The target is a phosphohistidine phosphatase from Alphaproteobacteria.

Target sequence: MLTLYVMRHAKSSWDDLDLNDFDRPLSKRGRQNAKLMGKIMKNKRMFFDFAYISGSQRTIETFKYIKNLNLKKKKIKKDHYLASPKLLLESIQSTKDKYQSILILNHEPAVKILIKKFCYGSNKNNKILDSKFSTAAIATIIFKKLSWKHVQFGDGLLDGFIKPKDFY

Starting minibinder: MEITPENLREATAEFRRIRSKITDDMPSGEVLKVYNEIQALVKQLTARFPSPRSKQLIWDAAERFQ

Folding the sequences together gives this model.
Amino acid sequence: MLTLYVMRHAKSSWDDLDLNDFDRPLSKRGRQNAKLMGKIMKNKRMFFDFAYISGSQRTIETFKYIKNLNLKKKKIKKDHYLASPKLLLESIQSTKDKYQSILILNHEPAVKILIKKFCYGSNKNNKILDSKFSTAAIATIIFKKLSWKHVQFGDGLLDGFIKPKDFY
Amino acid sequence: MEITPENLREATAEFRRIRSKITDDMPSGEVLKVYNEIQALVKQLTARFPSPRSKQLIWDAAERFQ
């Protein structure tokens, strides 16, 4: 089985409206929530050995709080910043099969569209697929595949969805 | 000047309208233009409603769409 974690970055700051969107950092609340999610993910043993990070300030900052000791490699991919779901699928399909559990840390709308496209066939009536993908939320998707190159939209089983509000 | 519930509802609708321009296959440069429209609206609204509470409500509304 292959495991994909899809995470939206934590709450960003609007304190400096002259910053480019790429450079917007986390807010204080965003840092608190990312730290909380890092603890929760550790306690639930939500480990990943590879990560795709879009390279924006807010995704890089979020990752610092949720990275784990099982991590073998990360890839900061600037072309993932505001990327289409198709481009993200192509990156996932290109993942080396020695990495059985991976994270993609990204933005709306891509995170929501990605989980809907992966899980539509297996979770047709799951209310989570119709709800908000809040900041610092993370979805867990399982594929009954031996290789990432064979993963397609529709192949995913939604195994979990957690967000900071669940643990206040 | 405090943002009213009606003003916040109107702002949220405008954020949603701007966000609705994004399509599944849109190039990232075009998606960025939409995100820049959202940031420009945030700047306009927080200038009009500068209180800390109003700014926080505006920021929360905008964040739903990024």

All structures and binding changes described here are computed predictions, and none has been checked by experiment.

The first candidate, R19->Y, is predicted to bind better than the starting design. In the binder's first helix, the arginine rests against target P109, while the tyrosine reaches both P109 and E108. Its ring probably covers this loop more fully, as aromatic rings often sit well against proline. This candidate becomes the running best.

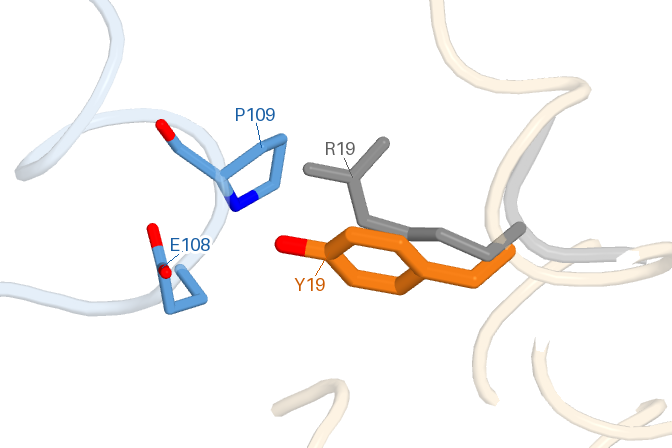
R19->Y beside target E108 and P109, with the old side chain gray, the new one orange and target residues blue. In every panel, a dashed line is a polar contact in that particular model; a bond that most other predictions lack is treated as absent in the text.

Y19->I/E63->P/F65->W is predicted to impair binding severely. In the running best, E63 of the third helix hydrogen-bonds to target R8, S12 and W14, Y19 covers target E108 and P109, and F65 only grazes the surface. The candidate cannot be placed reliably, so its contacts are unknown. Proline could both remove side-chain bonds and distort the helix, but its effect is not isolated.

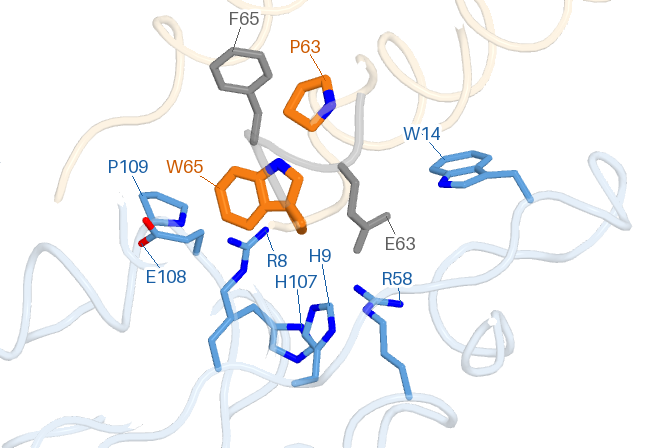
E63->P and F65->W near target R8, W14 and E108.

With D24->N/L32->F/Y35->F, the binder is predicted to bind worse. Its loop residue 24 gives up a salt bridge to target K117 and contact with I113, touching S84 instead. In the second helix, F32 loses leucine's hold on target Y81 and L82, and F35 lacks the hydroxyl that bonded to the target's E108 backbone. Binder contacts with target P109 also disappear. Any of these losses could contribute.

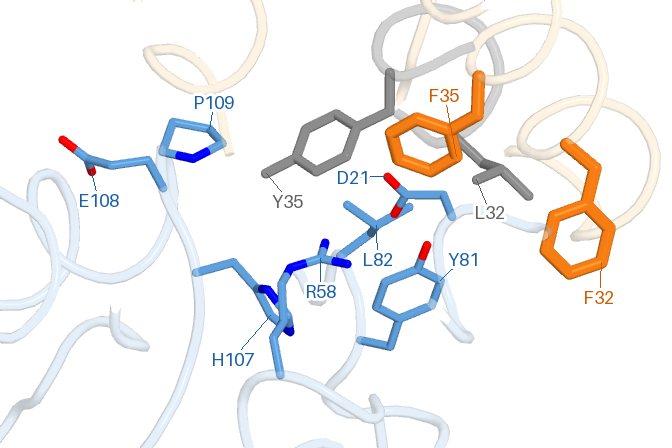
Y35->F and L32->F with target D21, Y81, L82 and E108.

L32->F/Q39->I/F65->W is predicted to bind far worse. Here F32 keeps the contacts with target Y81 and L82, while W65 finds no lasting partner. In the second helix, I39 still touches target W14 but cannot make glutamine's hydrogen bonds to the target backbone at L17 and L19. Leaving those backbone groups unpaired is a plausible cost, though the other mutations may share the blame.

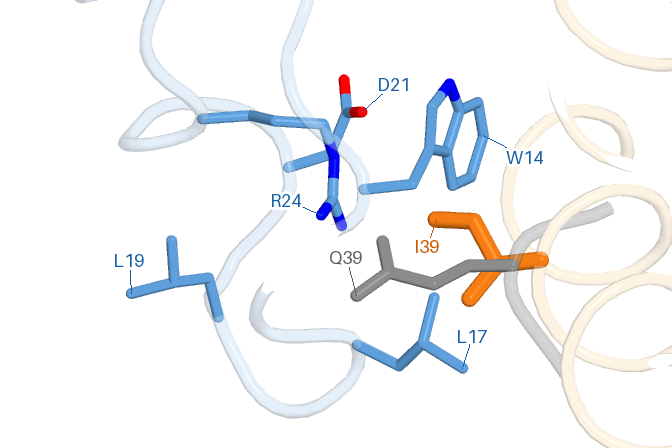
Q39->I among target W14, L17, L19 and D21.

Q66->T leaves predicted binding about the same. At the binder's C-terminus, threonine preserves the contact with target W14 and the hydrogen bond to target R24. Backbone bonds to target R8 and E108 give way to bonding with H9, suggesting that this end of the chain can settle in more than one way. The running best is unchanged.

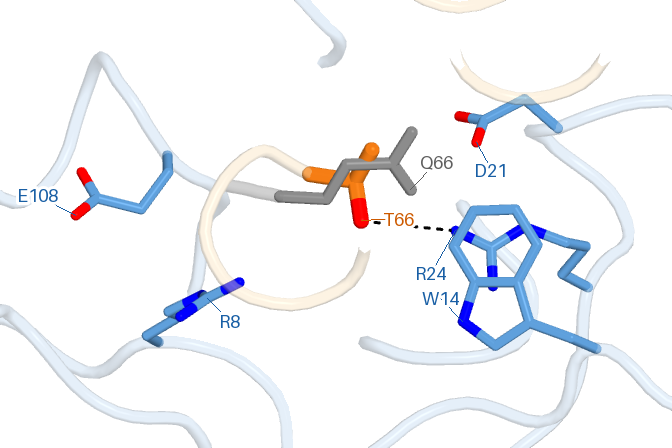
Q66->T beside target R8, W14, R24 and E108.

E63->L is predicted to impair binding greatly. The glutamate fits against target K11, S12 and T135 and hydrogen-bonds with S12 and W14. Leucine is similar in bulk but has no side-chain acceptor, and no dependable binding arrangement emerges for it. Since this mutation stands alone, it suggests that the site needs polar atoms as well as filling.

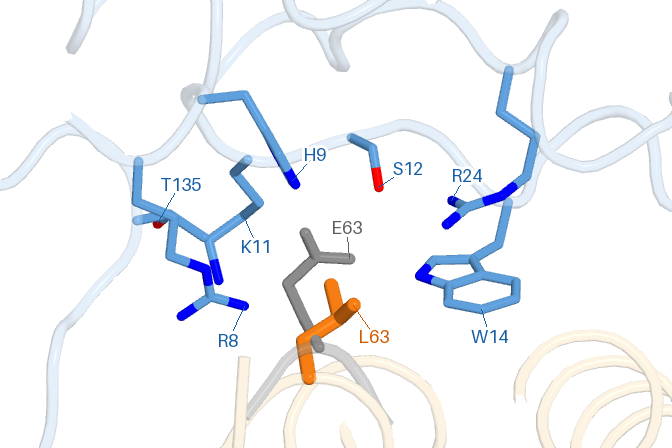
E63->L laid onto the earlier design's pose, near target K11, S12, W14 and T135.

The candidate L32->Q/A62->L/E63->D is predicted to bind much worse. Its position on the target is uncertain, leaving only the old contacts as clues. Glutamine puts a polar group where leucine met target Y81 and L82, leucine adds bulk where alanine lay against target W14, and aspartate shortens the reach toward target S12 and W14.

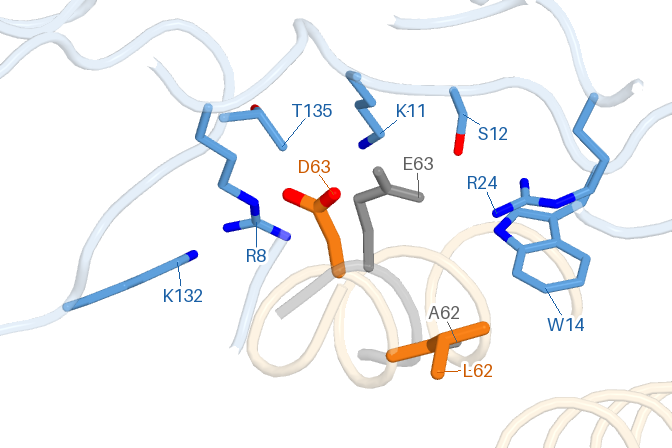
E63->D and A62->L near target S12, W14 and T135.

For Y19->H/Y35->L/E63->V, predicted binding is far worse. All three helices change: Y19 had covered target P109, Y35 had bonded to the target's E108 backbone, and E63 to target S12 and W14. Leucine and valine cannot make such side-chain bonds, but without a trustworthy model of the complex the cause remains open.

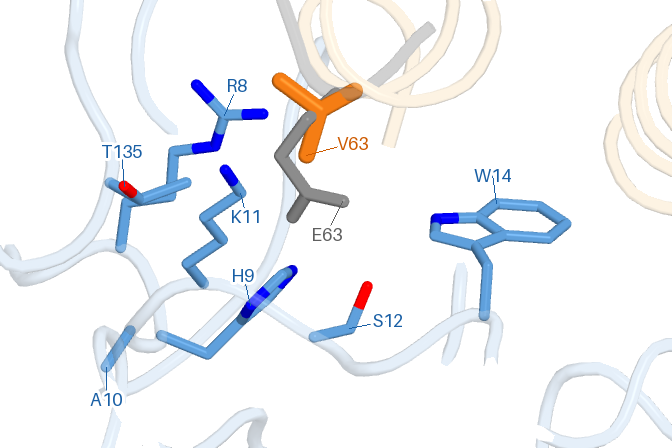
E63->V with target R8, K11, S12 and W14.

R64->E is predicted to make little difference to binding. In the third helix, arginine lies close to the like-charged target K132, and glutamate turns that pairing into a salt bridge. The contacts do not explain why this brings no gain, although water may screen both interactions. The mutation is not kept.

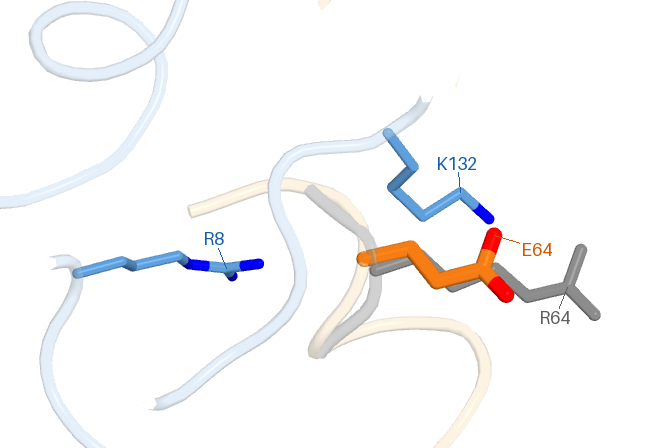
R64->E beside target R8 and K132.

D25->E/D60->K/E63->Q is predicted to impair binding sharply. Binder loop position 25 stays peripheral. K60 loses the aspartate's salt bridge to target K11 and lies against W14 instead, while Q63 still bonds to target S12 but no longer to its backbone or to W14. Binder Q66 also lets go of target R24. Removing two acids near these basic target residues may be costly, though neither change is isolated.

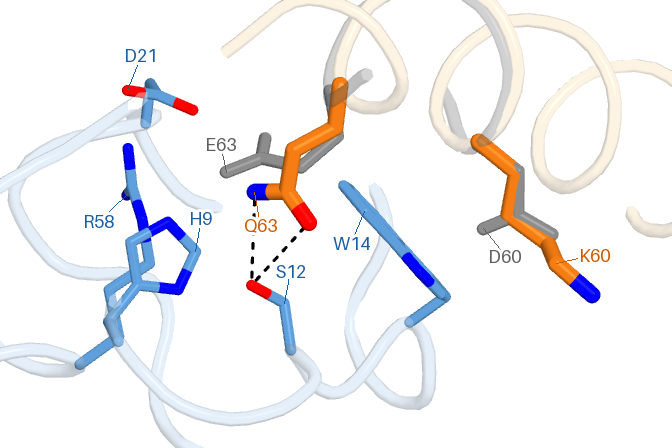
E63->Q and D60->K near target H9, S12 and W14, with the old binder laid onto the new pose.

Q39->K/W59->Y/R64->Q is predicted to improve binding. Like glutamine, K39 lies along target W14 and donates hydrogen bonds to the target backbone at L17 and L19. Y59, in the third helix, keeps a ring against W14, and Q64 removes the positive charge beside target K132. That relief brought no gain with R64->E, so the source of the improvement is unclear. All three mutations join Y19 in the running best.

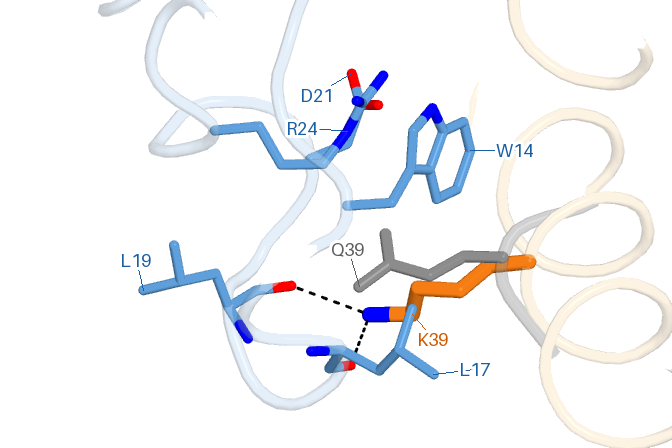
Q39->K among target W14, L17 and L19.

With Y19->Q/Y59->F/Q66->T, the binder is predicted to bind better. Q19 only brushes target E108 and P109, F59 stays against target W14, and T66 retains the links to target W14, R24 and E108 while losing the backbone bond to R8. Binder D24 shifts from target I113 to P85. These contacts offer no clear reason for the gain, but a ring at binder position 19 appears dispensable. This candidate becomes the running best.

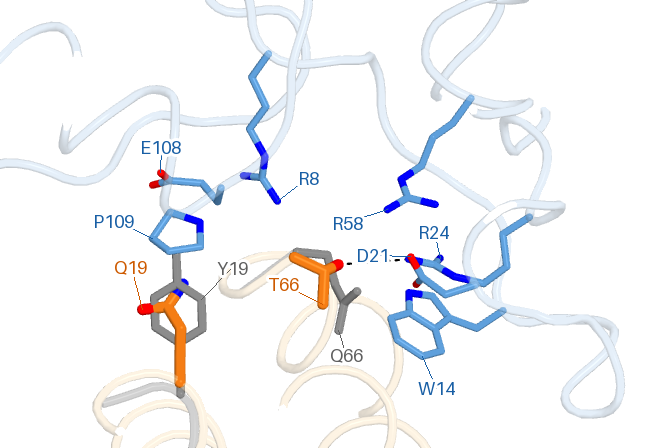
Q66->T and Y19->Q with target W14, R24, E108 and P109.

E63->N is predicted to bind about as well as the running best. Asparagine gives up the salt bridge that glutamate now makes with target R24, along with the T135 contact, yet keeps hydrogen bonds to W14 and the S12 backbone. Those bonds may therefore matter more than the charge. The running best retains E63.

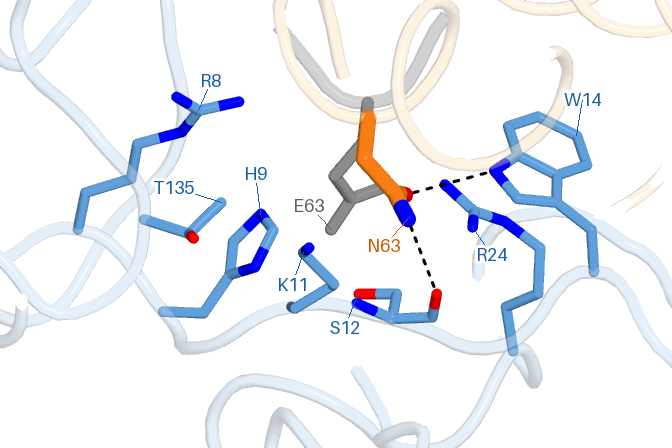
E63->N beside target S12, W14 and R24.

R16->E/I38->V/E63->R is predicted to bind far worse. Position 16 in the first helix makes no lasting contact either way, and V38 in the second settles against target W14. R63 loses glutamate's bonds to target S12, W14 and R24 and brings a positive charge close to K11. It is the likeliest cause, though not tested alone.

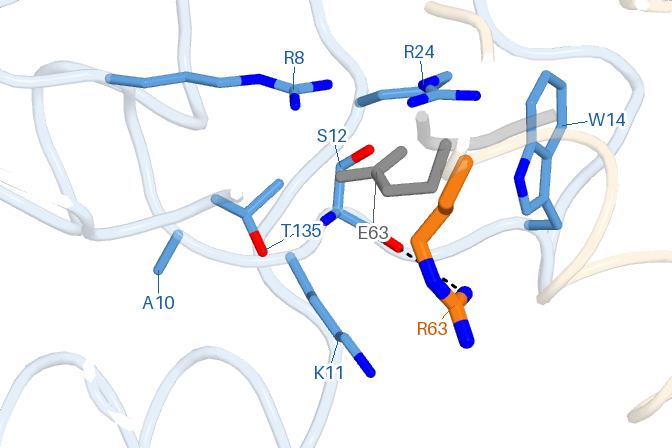
E63->R near target K11, S12, W14 and R24.

R16->E/I22->W/S28->V brings a large predicted loss of binding. In the binder's loop, W22 extends beyond isoleucine's contact with target P109 to reach P85 and I113. V28, early in the second helix, still meets target L82, and E16 remains unengaged. The contacts do not account for the loss, a reminder that touching more of the target need not help.

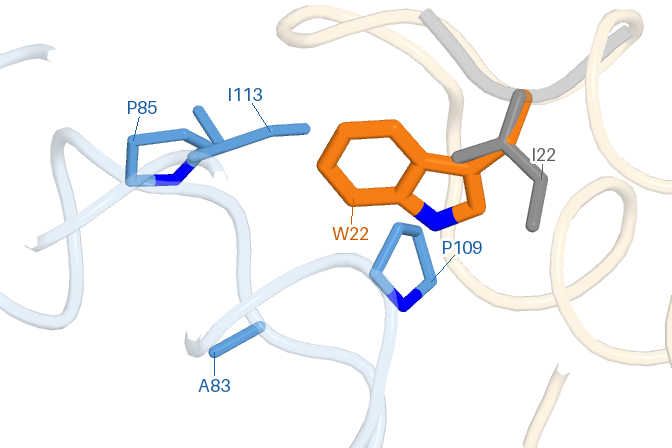
I22->W against target P85, P109 and I113.

The candidate L32->V/D60->E/T66->S is predicted to impair binding heavily. E60 preserves the salt bridge to target K11, but the shorter V32 scarcely reaches target L82. S66 loses target W14 and R24, although its backbone gains bonds to R8 and H9. Binder S28, Y35 and K39 also shed contacts, so individually conservative changes may together loosen the fit.

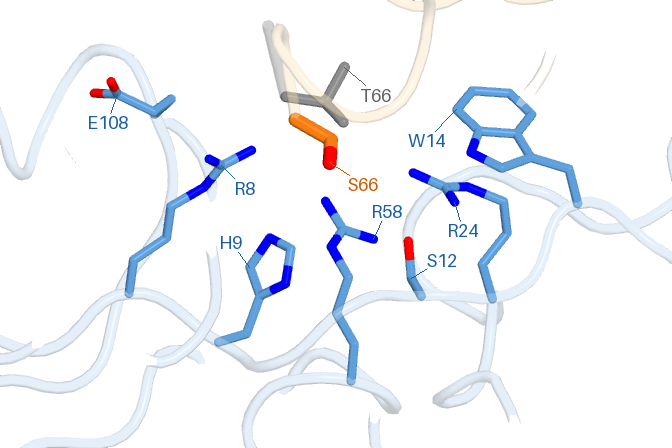
T66->S with target R8, H9, W14 and R24.

Q19->W/S28->Q/Y35->Q is predicted to bind worse. W19 restores close contact with target E108 and P109, and Q28 adds a hydrogen bond to the target's Y81 backbone. However, Q35 loses tyrosine's contact with target D21 and its bond to the E108 backbone, which binder T66 also releases. The losses seem to outweigh the gains.

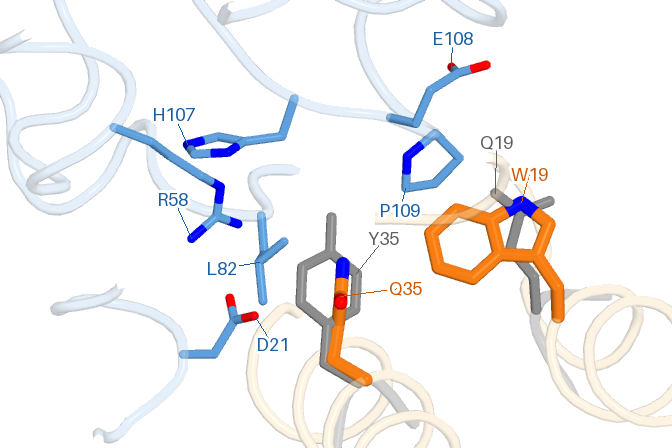
Y35->Q and Q19->W near target D21, L82, E108 and P109.

For K39->Q/E63->D/Q64->D, the prediction is much worse binding. Q39 bonds to the target backbone as it did originally, and D64 forms a salt bridge with target K132. D63 keeps its bonds to target S12 but loses W14, R24 and T135, and binder T66 also leaves W14. Since the equally short asparagine kept the W14 hydrogen bond and was tolerated, losing that bond is a reasonable suspect among these combined changes.

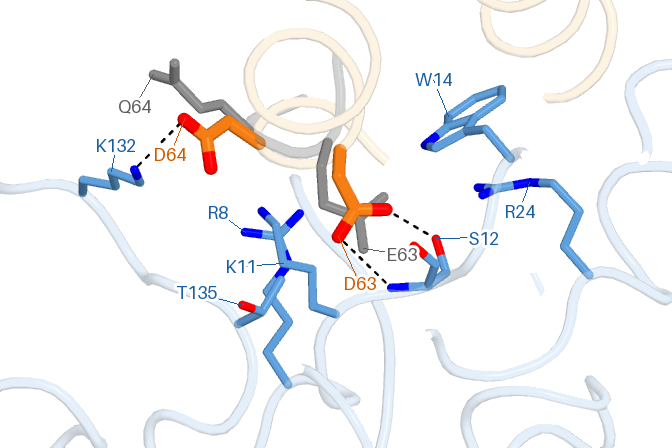
E63->D and Q64->D beside target S12, W14, R24 and K132.

E63->Y is predicted to impair binding severely. Tyrosine still touches target K11 and T135, and its backbone still bonds to R8, but the links to target S12, W14 and R24 vanish. Its bulky ring probably cannot place an acceptor where glutamate or asparagine can.

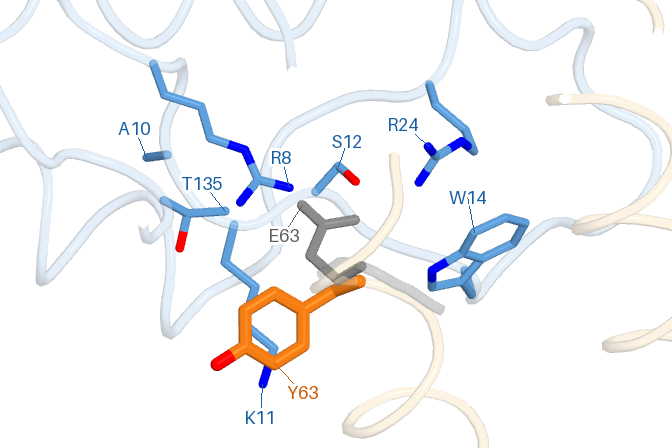
E63->Y among target K11, S12, W14 and T135.

The best design overall comes from the Y19->Q/Y59->F/Q66->T candidate. It differs from the start by R19->Q/Q39->K/W59->F/R64->Q/Q66->T and is predicted to bind far better, with a confidently modelled interface.

Final minibinder: MEITPENLREATAEFRRIQSKITDDMPSGEVLKVYNEIKALVKQLTARFPSPRSKQLIFDAAEQFT

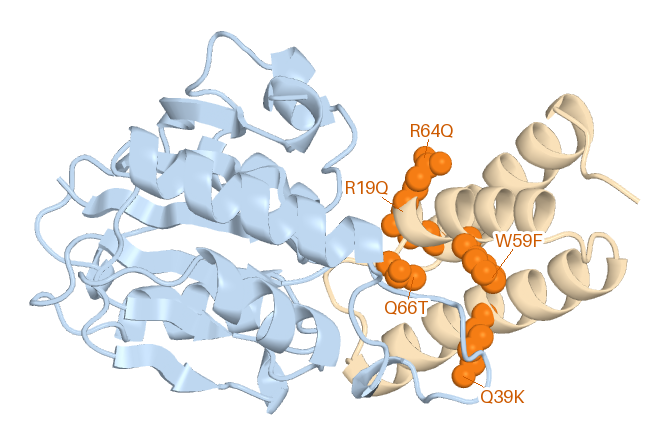
The final complex, with the target pale blue, the binder pale orange and side chains that differ from the start as orange spheres.

The predictions favor a binder that surrounds target W14, here with K39, V42, F59, A62 and T66, and satisfies the polar groups nearby. Binder position 63 needs an acceptor that reaches both target W14 and the S12 backbone, as glutamate or asparagine does. Position 39 suits a long donor, lysine or glutamine, and position 59 accommodates an aromatic ring. Threonine or glutamine at 66 bonds to target R24, while binder D60 and D24 pair with target K11 and K117. Around target L82, the favored set is binder S28, V31, L32 and Y35, whose hydroxyl also reaches the target's E108 backbone.

The clearest things to avoid are leucine and tyrosine at binder position 63. Evidence from combined mutations also argues against positive charge at 60 or 63, a nonpolar residue at 39, shrinking 32 and 66, or replacing Y35. An added salt bridge from position 64 to target K132 brings no predicted benefit.